# Minibinder mutations against a cytoplasmic protein from Agaricomycetes

The target was a cytoplasmic protein from Agaricomycetes, or possibly one domain of it.

Target sequence: MSALTNVALPITKATITVRVIKSFEYRTERSLVLHELDLQKTTVGELKNIAKQAVKSGPGWKAYRNVDLDTLKLYTKAHGAKTSNLIINLDHDDWILGDESKTLAEVGLENETEVSFFNREAYEKYRLNPEIRWDVSG

Starting binder sequence: MEEKVDEFIRKYREKGRDVELELKINGKEMFFEMQDDNTVVVIDDEDDKMYSITVEQLYELVNQ

Backbone model:
């Protein structure tokens, strides 16, 4: 295609945002932006490892190093997205990327897709009693 | 430390997310993230605590 008008990056050199979650209740999360990913070759398991290493060694990630990051889930903004909305969609268990051997393209990632990366046990606990904590002066 | 809090708030107002403040208070390394325009989560990993305070309370904390 010598005259491409689509400005999207190809899936072989995609940008993916990993939303690393420390706490659901306190809504603490931070974006890790990964560039130049080949979504046709990188597996779910490899993405987890890339993200874990970036958190382990990256500047500014100290506060996130005590989280046992084990689960990726496709992220979508709530309809009519707001800053006070849920940090993660609590439905759609099928958006959890459970097969680590699948490539990112096979599980539906595209250029500029966002995924959440979190601890599954904490997620399941939060899902049972979803509350937001921001004032504990009581 | 007030100057660092001022910059932290300013950056949050510009970016809306992914802004962190790290301070050493009474010998403890502490981290702060905004939850909204007036609410700050305090991350005290040394004592395994997290809690929310207001922006006003953050200024009070750094001025003690």
């Amino acid at each position: 295609m010598s005259a491409l008008t689509n400005v999207a990056l190809p899936i072989t050199k995609a940008t993916i945002t990993v939303r690393v979650i420390k706490s659901f209740e306190y809504r603490t999360e931070r974006s890790l932006v990964l560039h130049e990913l080949d979504l046709q070759k990188t597996t779910v398991g490899e993405l987890k490892n890339i993200a874990k290493q970036a958190v382990k060694s990256g500047p500014g990630w100290k506060a996130y190093r005590n989280v046992d990051l084990d689960t990726l889930k496709l992220y979508t903004k709530a309809h009519g997205a707001k800053t006070s909305n849920l940090i993660i969609n609590l439905d759609h268990d099928d958006w959890i990327l459970g097969d680590e051997s699948k490539t990112l393209a096979e599980v539906g990632l595209e250029n500029e897709t966002e995924v959440s990366f979190f601890n599954r046990e904490a997620y399941e606990k939060y899902r049972l009693n979803p509350e937001i904590r921001w004032d504990v002066s009581g | 430390m007030e100057e660092k809090v001022d910059e932290f708030i300013r950056k949050y107002r510009e970016k809306g997310r992914d802004v962190e403040l790290e301070l050493k208070i009474n010998g403890k390394e502490m981290f702060f993230e905004m939850q909204d325009d007036n609410t700050v989560v305090v991350i005290d990993d040394e004592d395994d605590k997290m809690y929310s305070i207001t922006v006003e309370q953050l200024y009070e904390l750094v001025n003690q």

All structures and binding effects described here were predicted by computation, and none was measured.

## The loop at position 35 and the fourth strand

The first variant, p.Gln35Pro, was predicted to bind more tightly than the starting design. In a binder loop, Gln35 had hydrogen-bonded to the backbone of target Tyr26 and Arg133. Proline instead rested against target Arg27, which also gained a salt bridge from binder Asp36. The rigid ring may have held the loop in a shape suited to that arginine. This variant became the baseline.

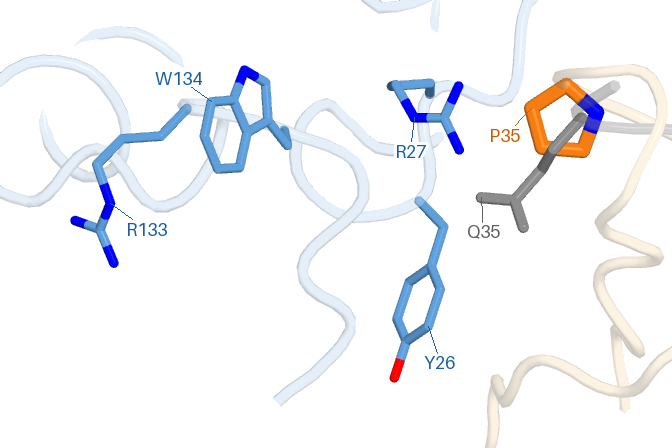
The p.Gln35Pro site with target Tyr26, Arg27, Arg133 and Trp134, showing the old side chain in gray, the new one in orange and target residues in blue. Here and below, any dashes link polar atoms that lie close in one sampled model; the text goes by what most predictions agree on, which may be fewer bonds.

With p.Met50Glu, the modelled interaction got far weaker. Met50, on the binder's fourth strand, had lain against target Lys22, Ser23, Tyr26 and Thr28, with a backbone hydrogen bond to Tyr26. The variant could not be placed reliably on the target. A plausible reason is that glutamate pays heavily for shedding water in a site that accommodates nonpolar methionine. The baseline was kept.

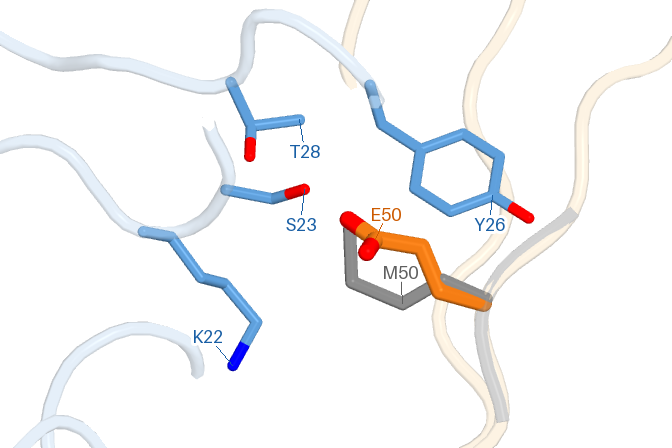
The p.Met50Glu variant laid onto the baseline pose, with target Lys22, Ser23, Tyr26 and Thr28.

Further along that strand, p.Ser52Pro was predicted to bind more weakly. Binder Ser52 had only grazed target Tyr26, whereas proline pressed against both Tyr26 and Trp134. Elsewhere, binder Asp48 replaced Asp45 as the partner of target Lys22 and Asn66. The added contact did not pay off, perhaps because proline lacks the backbone NH used in strand pairing, and serine stayed.

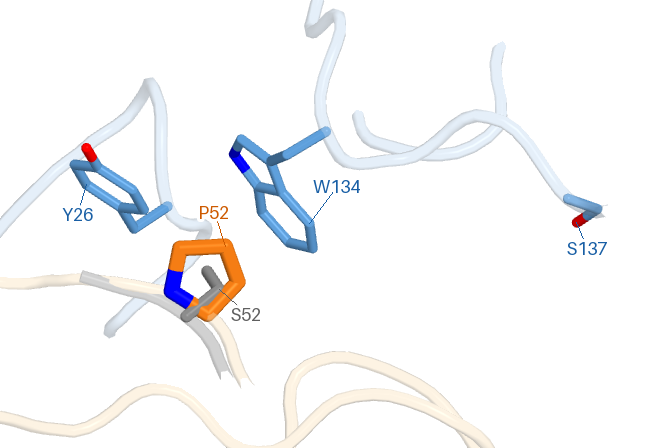
The p.Ser52Pro site with target Tyr26, Trp134 and Ser137.

## The surface around Arg30 and the target helix

The mutation p.Asp18Leu was strongly disfavored by the calculation. From a binder loop, Asp18 had nestled against target Arg30 and Ser31 and hydrogen-bonded to Ser31, including its backbone. Leucine kept only a faint contact with Arg30. Its hydrocarbon side chain cannot accept hydrogen bonds, which probably contributed to the loss along this polar strand.

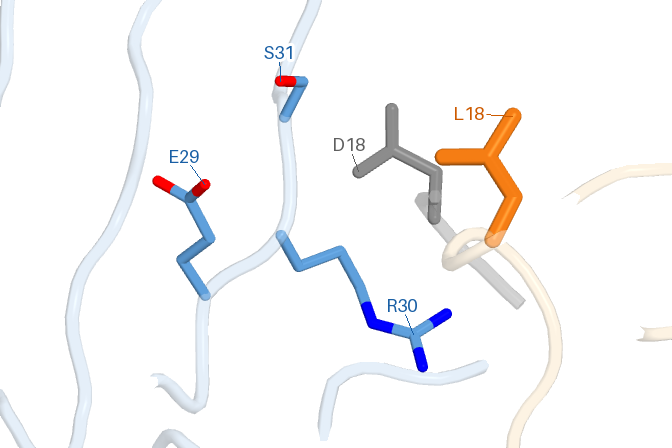
The p.Asp18Leu site with target Glu29, Arg30 and Ser31.

The variant p.Glu33Ala was predicted to bind worse than the baseline. Glu33, on the binder's second strand, had touched target Thr28 and Tyr64, hydrogen-bonded to Tyr64 and formed a salt bridge with Arg30. Alanine made no lasting contact, the binder moved, and the ion pairs at target Lys22 and Lys62 changed partners. Glutamate thus appeared to help position the binder between the target's strand and helix.

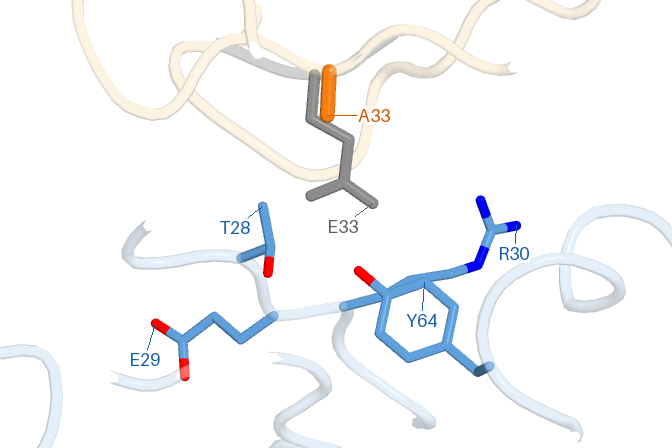
The p.Glu33Ala site with target Thr28, Glu29, Arg30 and Tyr64.

For p.Asp18Asn/p.Thr39Ile, predicted binding was much weaker. Binder Asn18 lost the hydrogen bonds of aspartate and merely brushed target Glu29 and Ser31. In another binder loop, Thr39 had been at the margin of target Arg27, while isoleucine settled against Trp134 and Val136. Binder Pro35, Asp36 and Ser52 also reached target Trp134. These new nonpolar contacts did not rescue the pair, although neither mutation could be blamed individually.

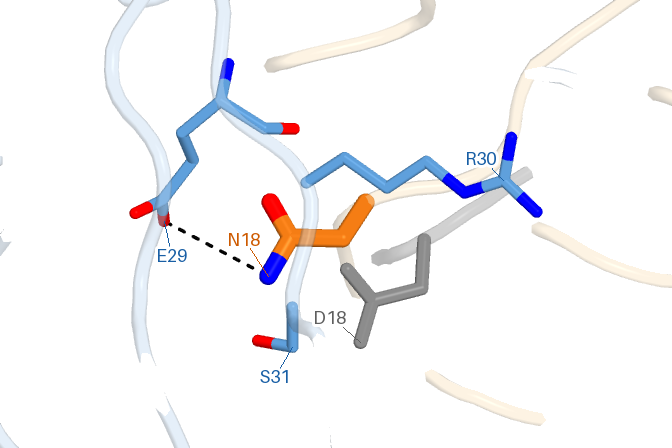
The p.Asp18Asn site with target Glu29, Arg30 and Ser31.

The combination p.Asp18Asn/p.Met50Glu was also predicted to bind far worse. It altered both the binder residue that bonded to target Ser31 and the one that lay against Tyr26, and no dependable binding arrangement emerged. Because p.Met50Glu had done the same alone, this variant revealed little about asparagine.

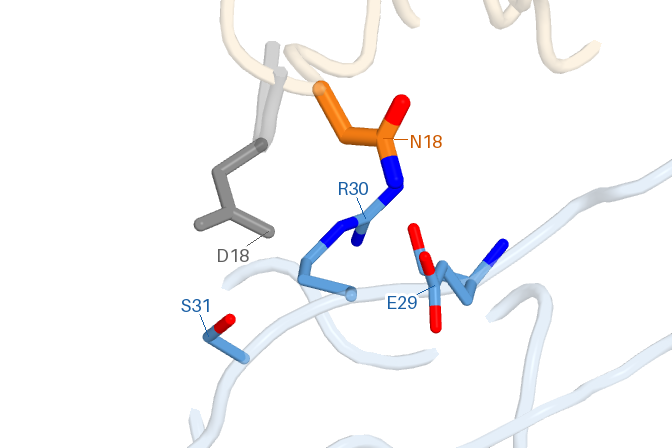
The p.Asp18Asn site with target Glu29, Arg30 and Ser31, with the variant laid onto the baseline pose.

The modelled interaction got weaker with p.Phe31Ala. On the binder's second strand, Phe31 had covered Lys62 and Ala63 of the target helix, but alanine scarcely reached Ala63. The salt bridge from binder Glu22 to target Lys62 disappeared too. A broad ring can shield the hydrocarbon stem of a lysine, and a methyl group was presumably too small to do so.

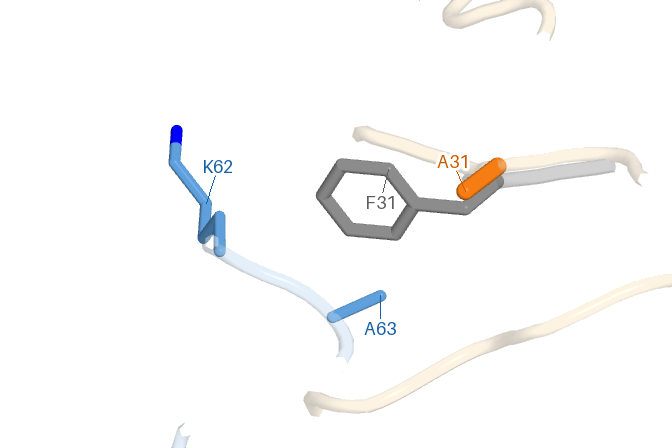
The p.Phe31Ala site with target Lys62 and Ala63.

A charge reversal, p.Glu20Arg, was disfavored by the calculation. Binder Glu20, in a loop, had contacted target Arg30 and Gly60 and formed a salt bridge with Arg30. Arginine still lay against Arg30, but now brought two positive charges together, making repulsion a likely cause. Binder Glu22 also lost its pairing with target Lys62.

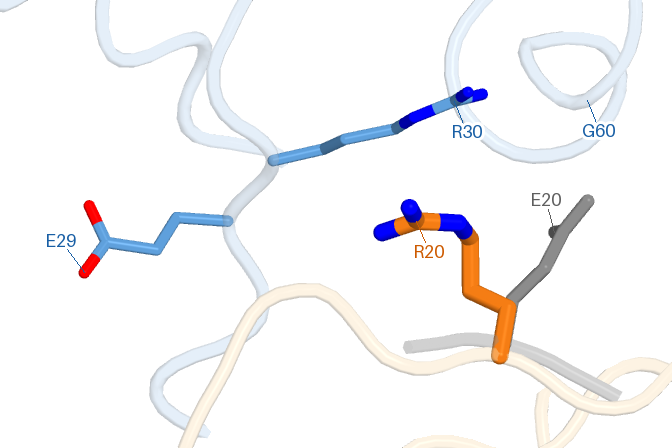
The p.Glu20Arg site with target Glu29, Arg30 and Gly60.

The double variant p.Arg17Pro/p.Asp18Asn was predicted to bind much more weakly. Proline removed the like-charge approach of binder Arg17 to target Arg19 and made no persistent contact of its own. This time binder Asn18 preserved the contact with target Arg30 and the hydrogen bonds to Ser31, so the contacts did not explain the result. Loss of the aspartate's charge or strain from proline could have mattered. The baseline still carried only p.Gln35Pro.

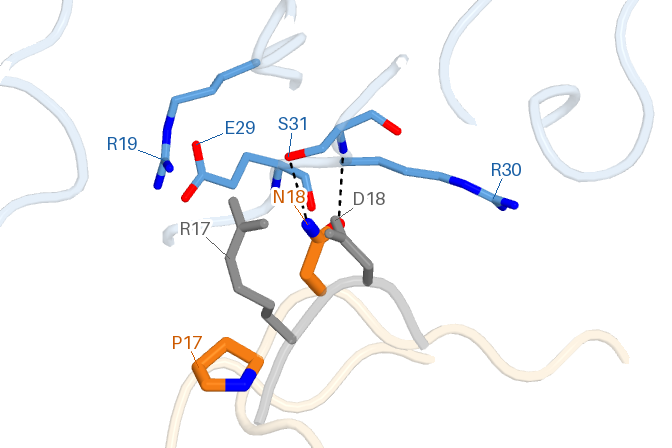
The p.Arg17Pro/p.Asp18Asn sites with target Arg19, Glu29, Arg30 and Ser31.

With p.Glu20Ile/p.Asp45Gly, the modelled interaction got stronger. Binder Ile20 gave up the salt bridge to target Arg30 and lightly touched Arg30, Gly60, Ala63 and Tyr64. In a separate binder loop, Gly45 surrendered the salt bridge to target Lys22 and the hydrogen bond to Asn66.

Other binder residues compensated: Asp48 paired with target Lys22, and Asp18 gained a backbone hydrogen bond to Arg30. The benefit may have come from this rearrangement and could not be assigned to either mutation. It did show that an acid at position 20 was dispensable in this setting. Both mutations joined p.Gln35Pro in the new baseline.

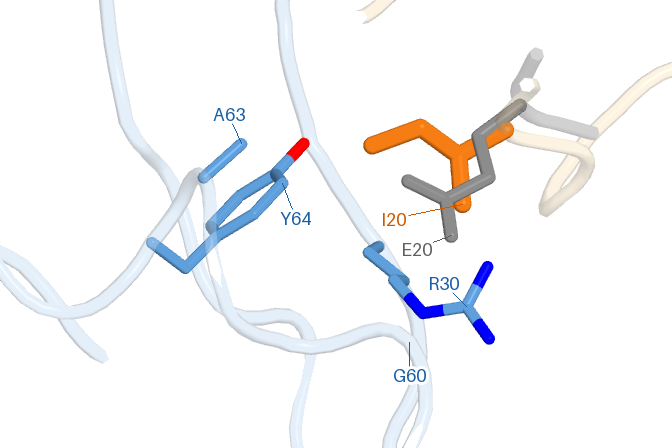
The p.Glu20Ile site with target Arg30, Gly60, Ala63 and Tyr64.

Against that baseline, p.Val19Phe was predicted to bind worse. Binder Val19 had skimmed target Arg30, and the larger phenylalanine found no stable partner. Its neighbors changed as well: Arg17 traded a hydrogen bond to target Ser31 for a salt bridge with Glu29, and Asp18 lost its backbone bond to Arg30. The ring seemed to disturb the loop without adding useful contact, so valine was retained.

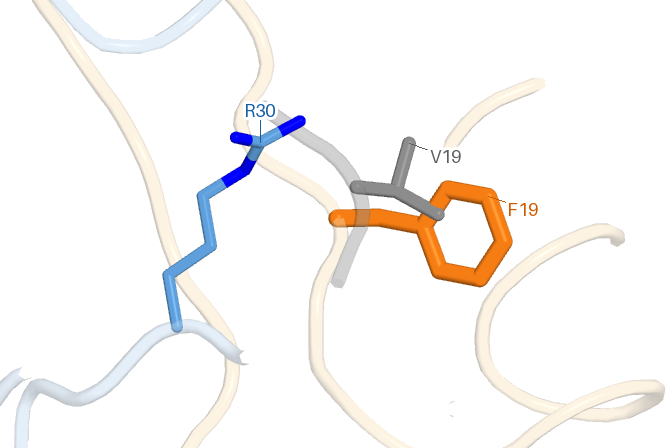
The p.Val19Phe site with target Arg30.

## The central strands and their polar edges

The calculation strongly disfavored p.Glu33Phe. In the baseline, binder Glu33 still touched target Thr28 and Tyr64 and hydrogen-bonded to Tyr64. Phenylalanine lay against Arg27 and Thr28 instead, while binder Asp18 lost hydrogen bonds to target Arg30 and Ser31. Since both small and large nonpolar replacements had fared worse, position 33 appeared to need glutamate's polar tip as well as its reach.

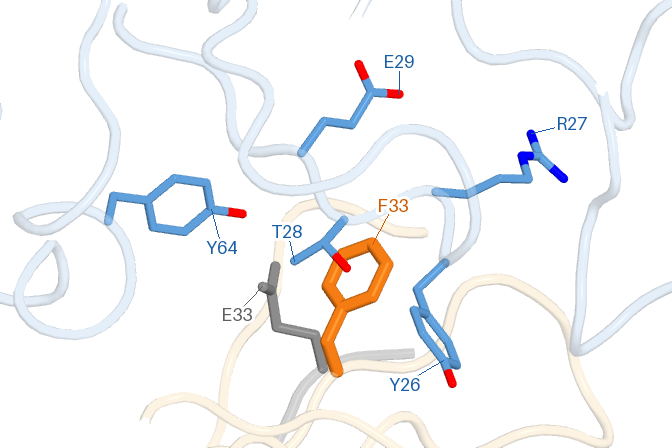
The p.Glu33Phe site with target Tyr26, Arg27, Thr28, Glu29 and Tyr64.

Predicted binding was far weaker for p.Asp18Ser/p.Ile43Arg, and the position of the bound variant was uncertain. Serine shortened and neutralized the binder residue that had bonded to target Arg30 and Ser31. On the binder's third strand, arginine put a positive charge where Ile43 had leaned on target Lys22. Either change could have been damaging, and their effects were not separated.

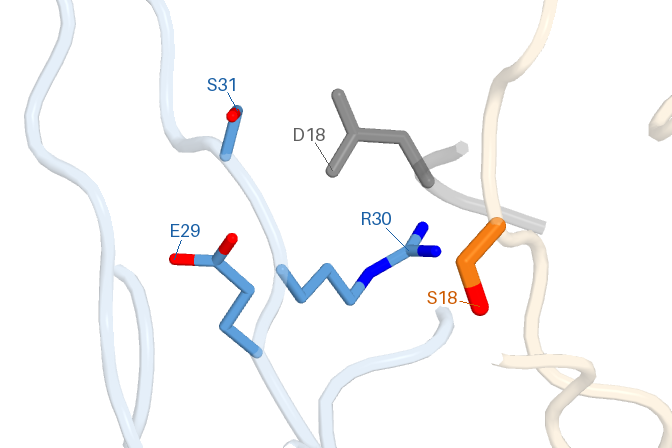
The p.Asp18Ser site with target Glu29, Arg30 and Ser31, with the variant laid onto the baseline pose.

The pair p.Glu33Arg/p.Ser52Ile was predicted to bind much worse. Binder Arg33 kept contact with target Thr28 but exchanged the Tyr64 hydrogen bond for one to the backbone of Arg27. Binder Ile52 spread across target Tyr26, Arg133 and Trp134, where serine had made only slight contact with Tyr26. The binder shifted, and its Arg17 and Asp18 lost hydrogen bonds to target Ser31 and Arg30, respectively. The outcome fitted a preference for glutamate at position 33, though isoleucine may have contributed.

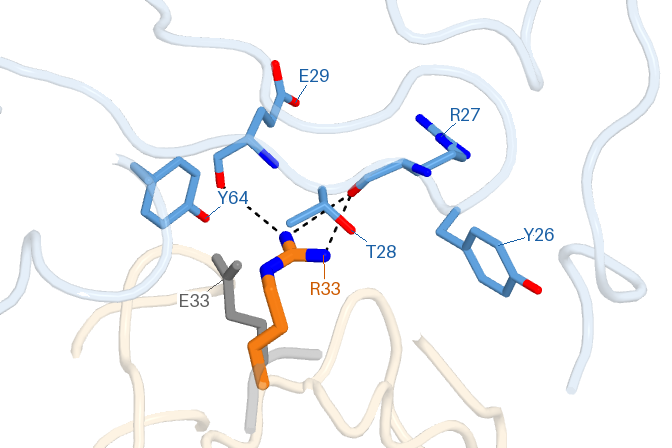
The p.Glu33Arg site with target Tyr26, Arg27, Thr28, Glu29 and Tyr64.

The mutation p.Glu29Asp left predicted binding about the same. Glu29, on the binder's second strand, had formed a salt bridge with target Lys62, which the shorter aspartate did not maintain. That bridge apparently contributed little, perhaps because binder Glu22 also paired with the lysine. The baseline stood.

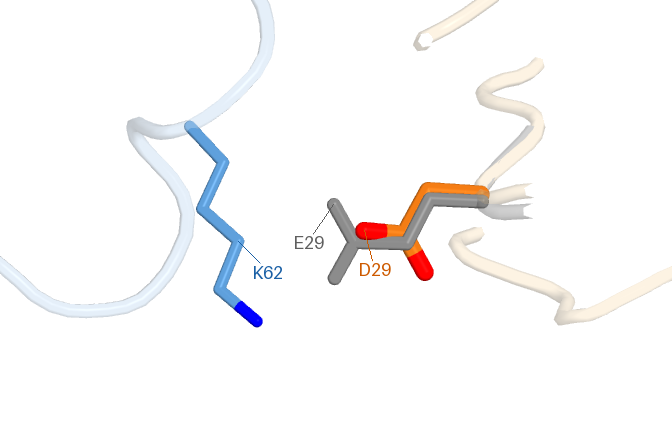
The p.Glu29Asp site with target Lys62.

With p.Arg17Lys/p.Glu29Asp, the modelled interaction was again essentially unchanged. Binder Lys17 remained near the like-charged target Arg19 but lacked arginine's hydrogen bond to Ser31, and binder Asp29 again missed target Lys62. Comparison with p.Glu29Asp alone suggested that the Arg17 hydrogen bond was also expendable. Neither mutation was carried forward.

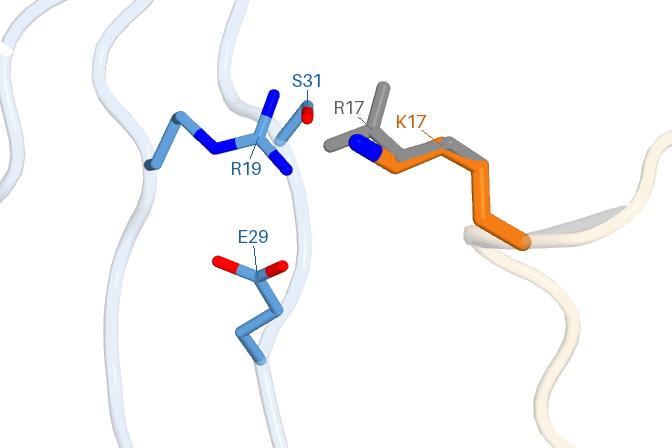
The p.Arg17Lys site with target Arg19, Glu29 and Ser31.

The variant p.Arg17His/p.Asp48Met was predicted to bind more weakly. Binder His17 no longer approached target Arg19 or bonded to Ser31. On the binder's fourth strand, Met48 exchanged the salt bridge with target Lys22 for contact with Ala63 and Asn66, and binder Asp18 lost its backbone bond to target Arg30. With Asp45 already gone, leaving Lys22 without an acidic partner may have been costly, although histidine's share was unknown.

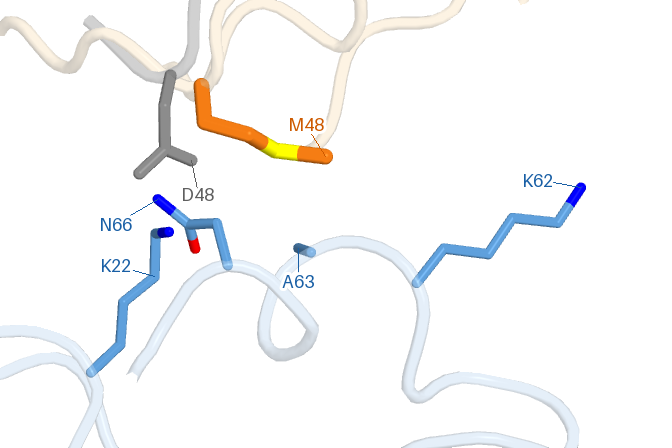
The p.Asp48Met site with target Lys22, Lys62, Ala63 and Asn66.

With p.Val41Glu, the modelled interaction got far weaker. Val41, on the binder's third strand, had sat against target Tyr26 and Thr28, and the variant yielded no trustworthy model of the complex. As at position 50, the likely problem was a carboxylate in a patch suited to nonpolar side chains. Valine remained.

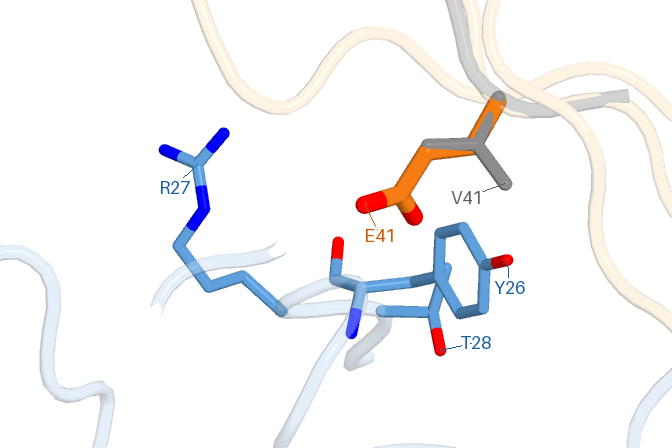
The p.Val41Glu variant laid onto the baseline pose, with target Tyr26, Arg27 and Thr28.

## What the target wants from a binder

The best design was p.Glu20Ile/p.Gln35Pro/p.Asp45Gly. It was predicted to bind far better than the starting design, and its interface was modelled with confidence.

Final binder sequence: MEEKVDEFIRKYREKGRDVILELKINGKEMFFEMPDDNTVVVIDGEDDKMYSITVEQLYELVNQ

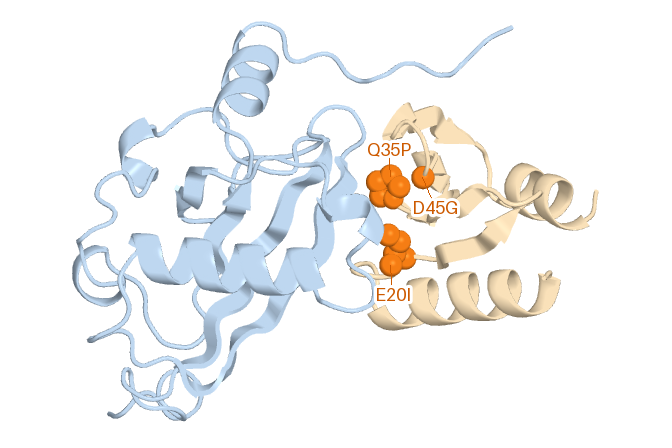
The whole final complex, with the target in pale blue, the binder in pale orange and side chains that differ from the start as orange spheres.

The predictions favored nonpolar binder side chains at the center: Val41 and Met50 against target Tyr26, and the large ring of Phe31 over target Lys62 and Ala63. Binder Ile43 lay against target Lys22, though its importance was never tested alone.

Around this center, the calculations favored precisely placed acids. Binder Asp18 bonded to target Arg30 and Ser31, and Glu33 to target Tyr64; every variant that replaced either was predicted to bind worse. Binder Pro35 suited target Arg27, with Asp36 supplying a salt bridge, while binder Asp48 and Glu22 paired with target Lys22 and Lys62. Binder Ile20 and Gly45 were favored as a pair, and positions 17 and 29 tolerated conservative changes.

The predictions argued against glutamate at binder positions 41 and 50, arginine at 20, an aromatic ring at 19 and proline at 52. Added contact with target Trp134 repeatedly accompanied weaker predicted binding, so the calculations favored preserving the nonpolar center and its acidic anchors over extending the interface in that direction.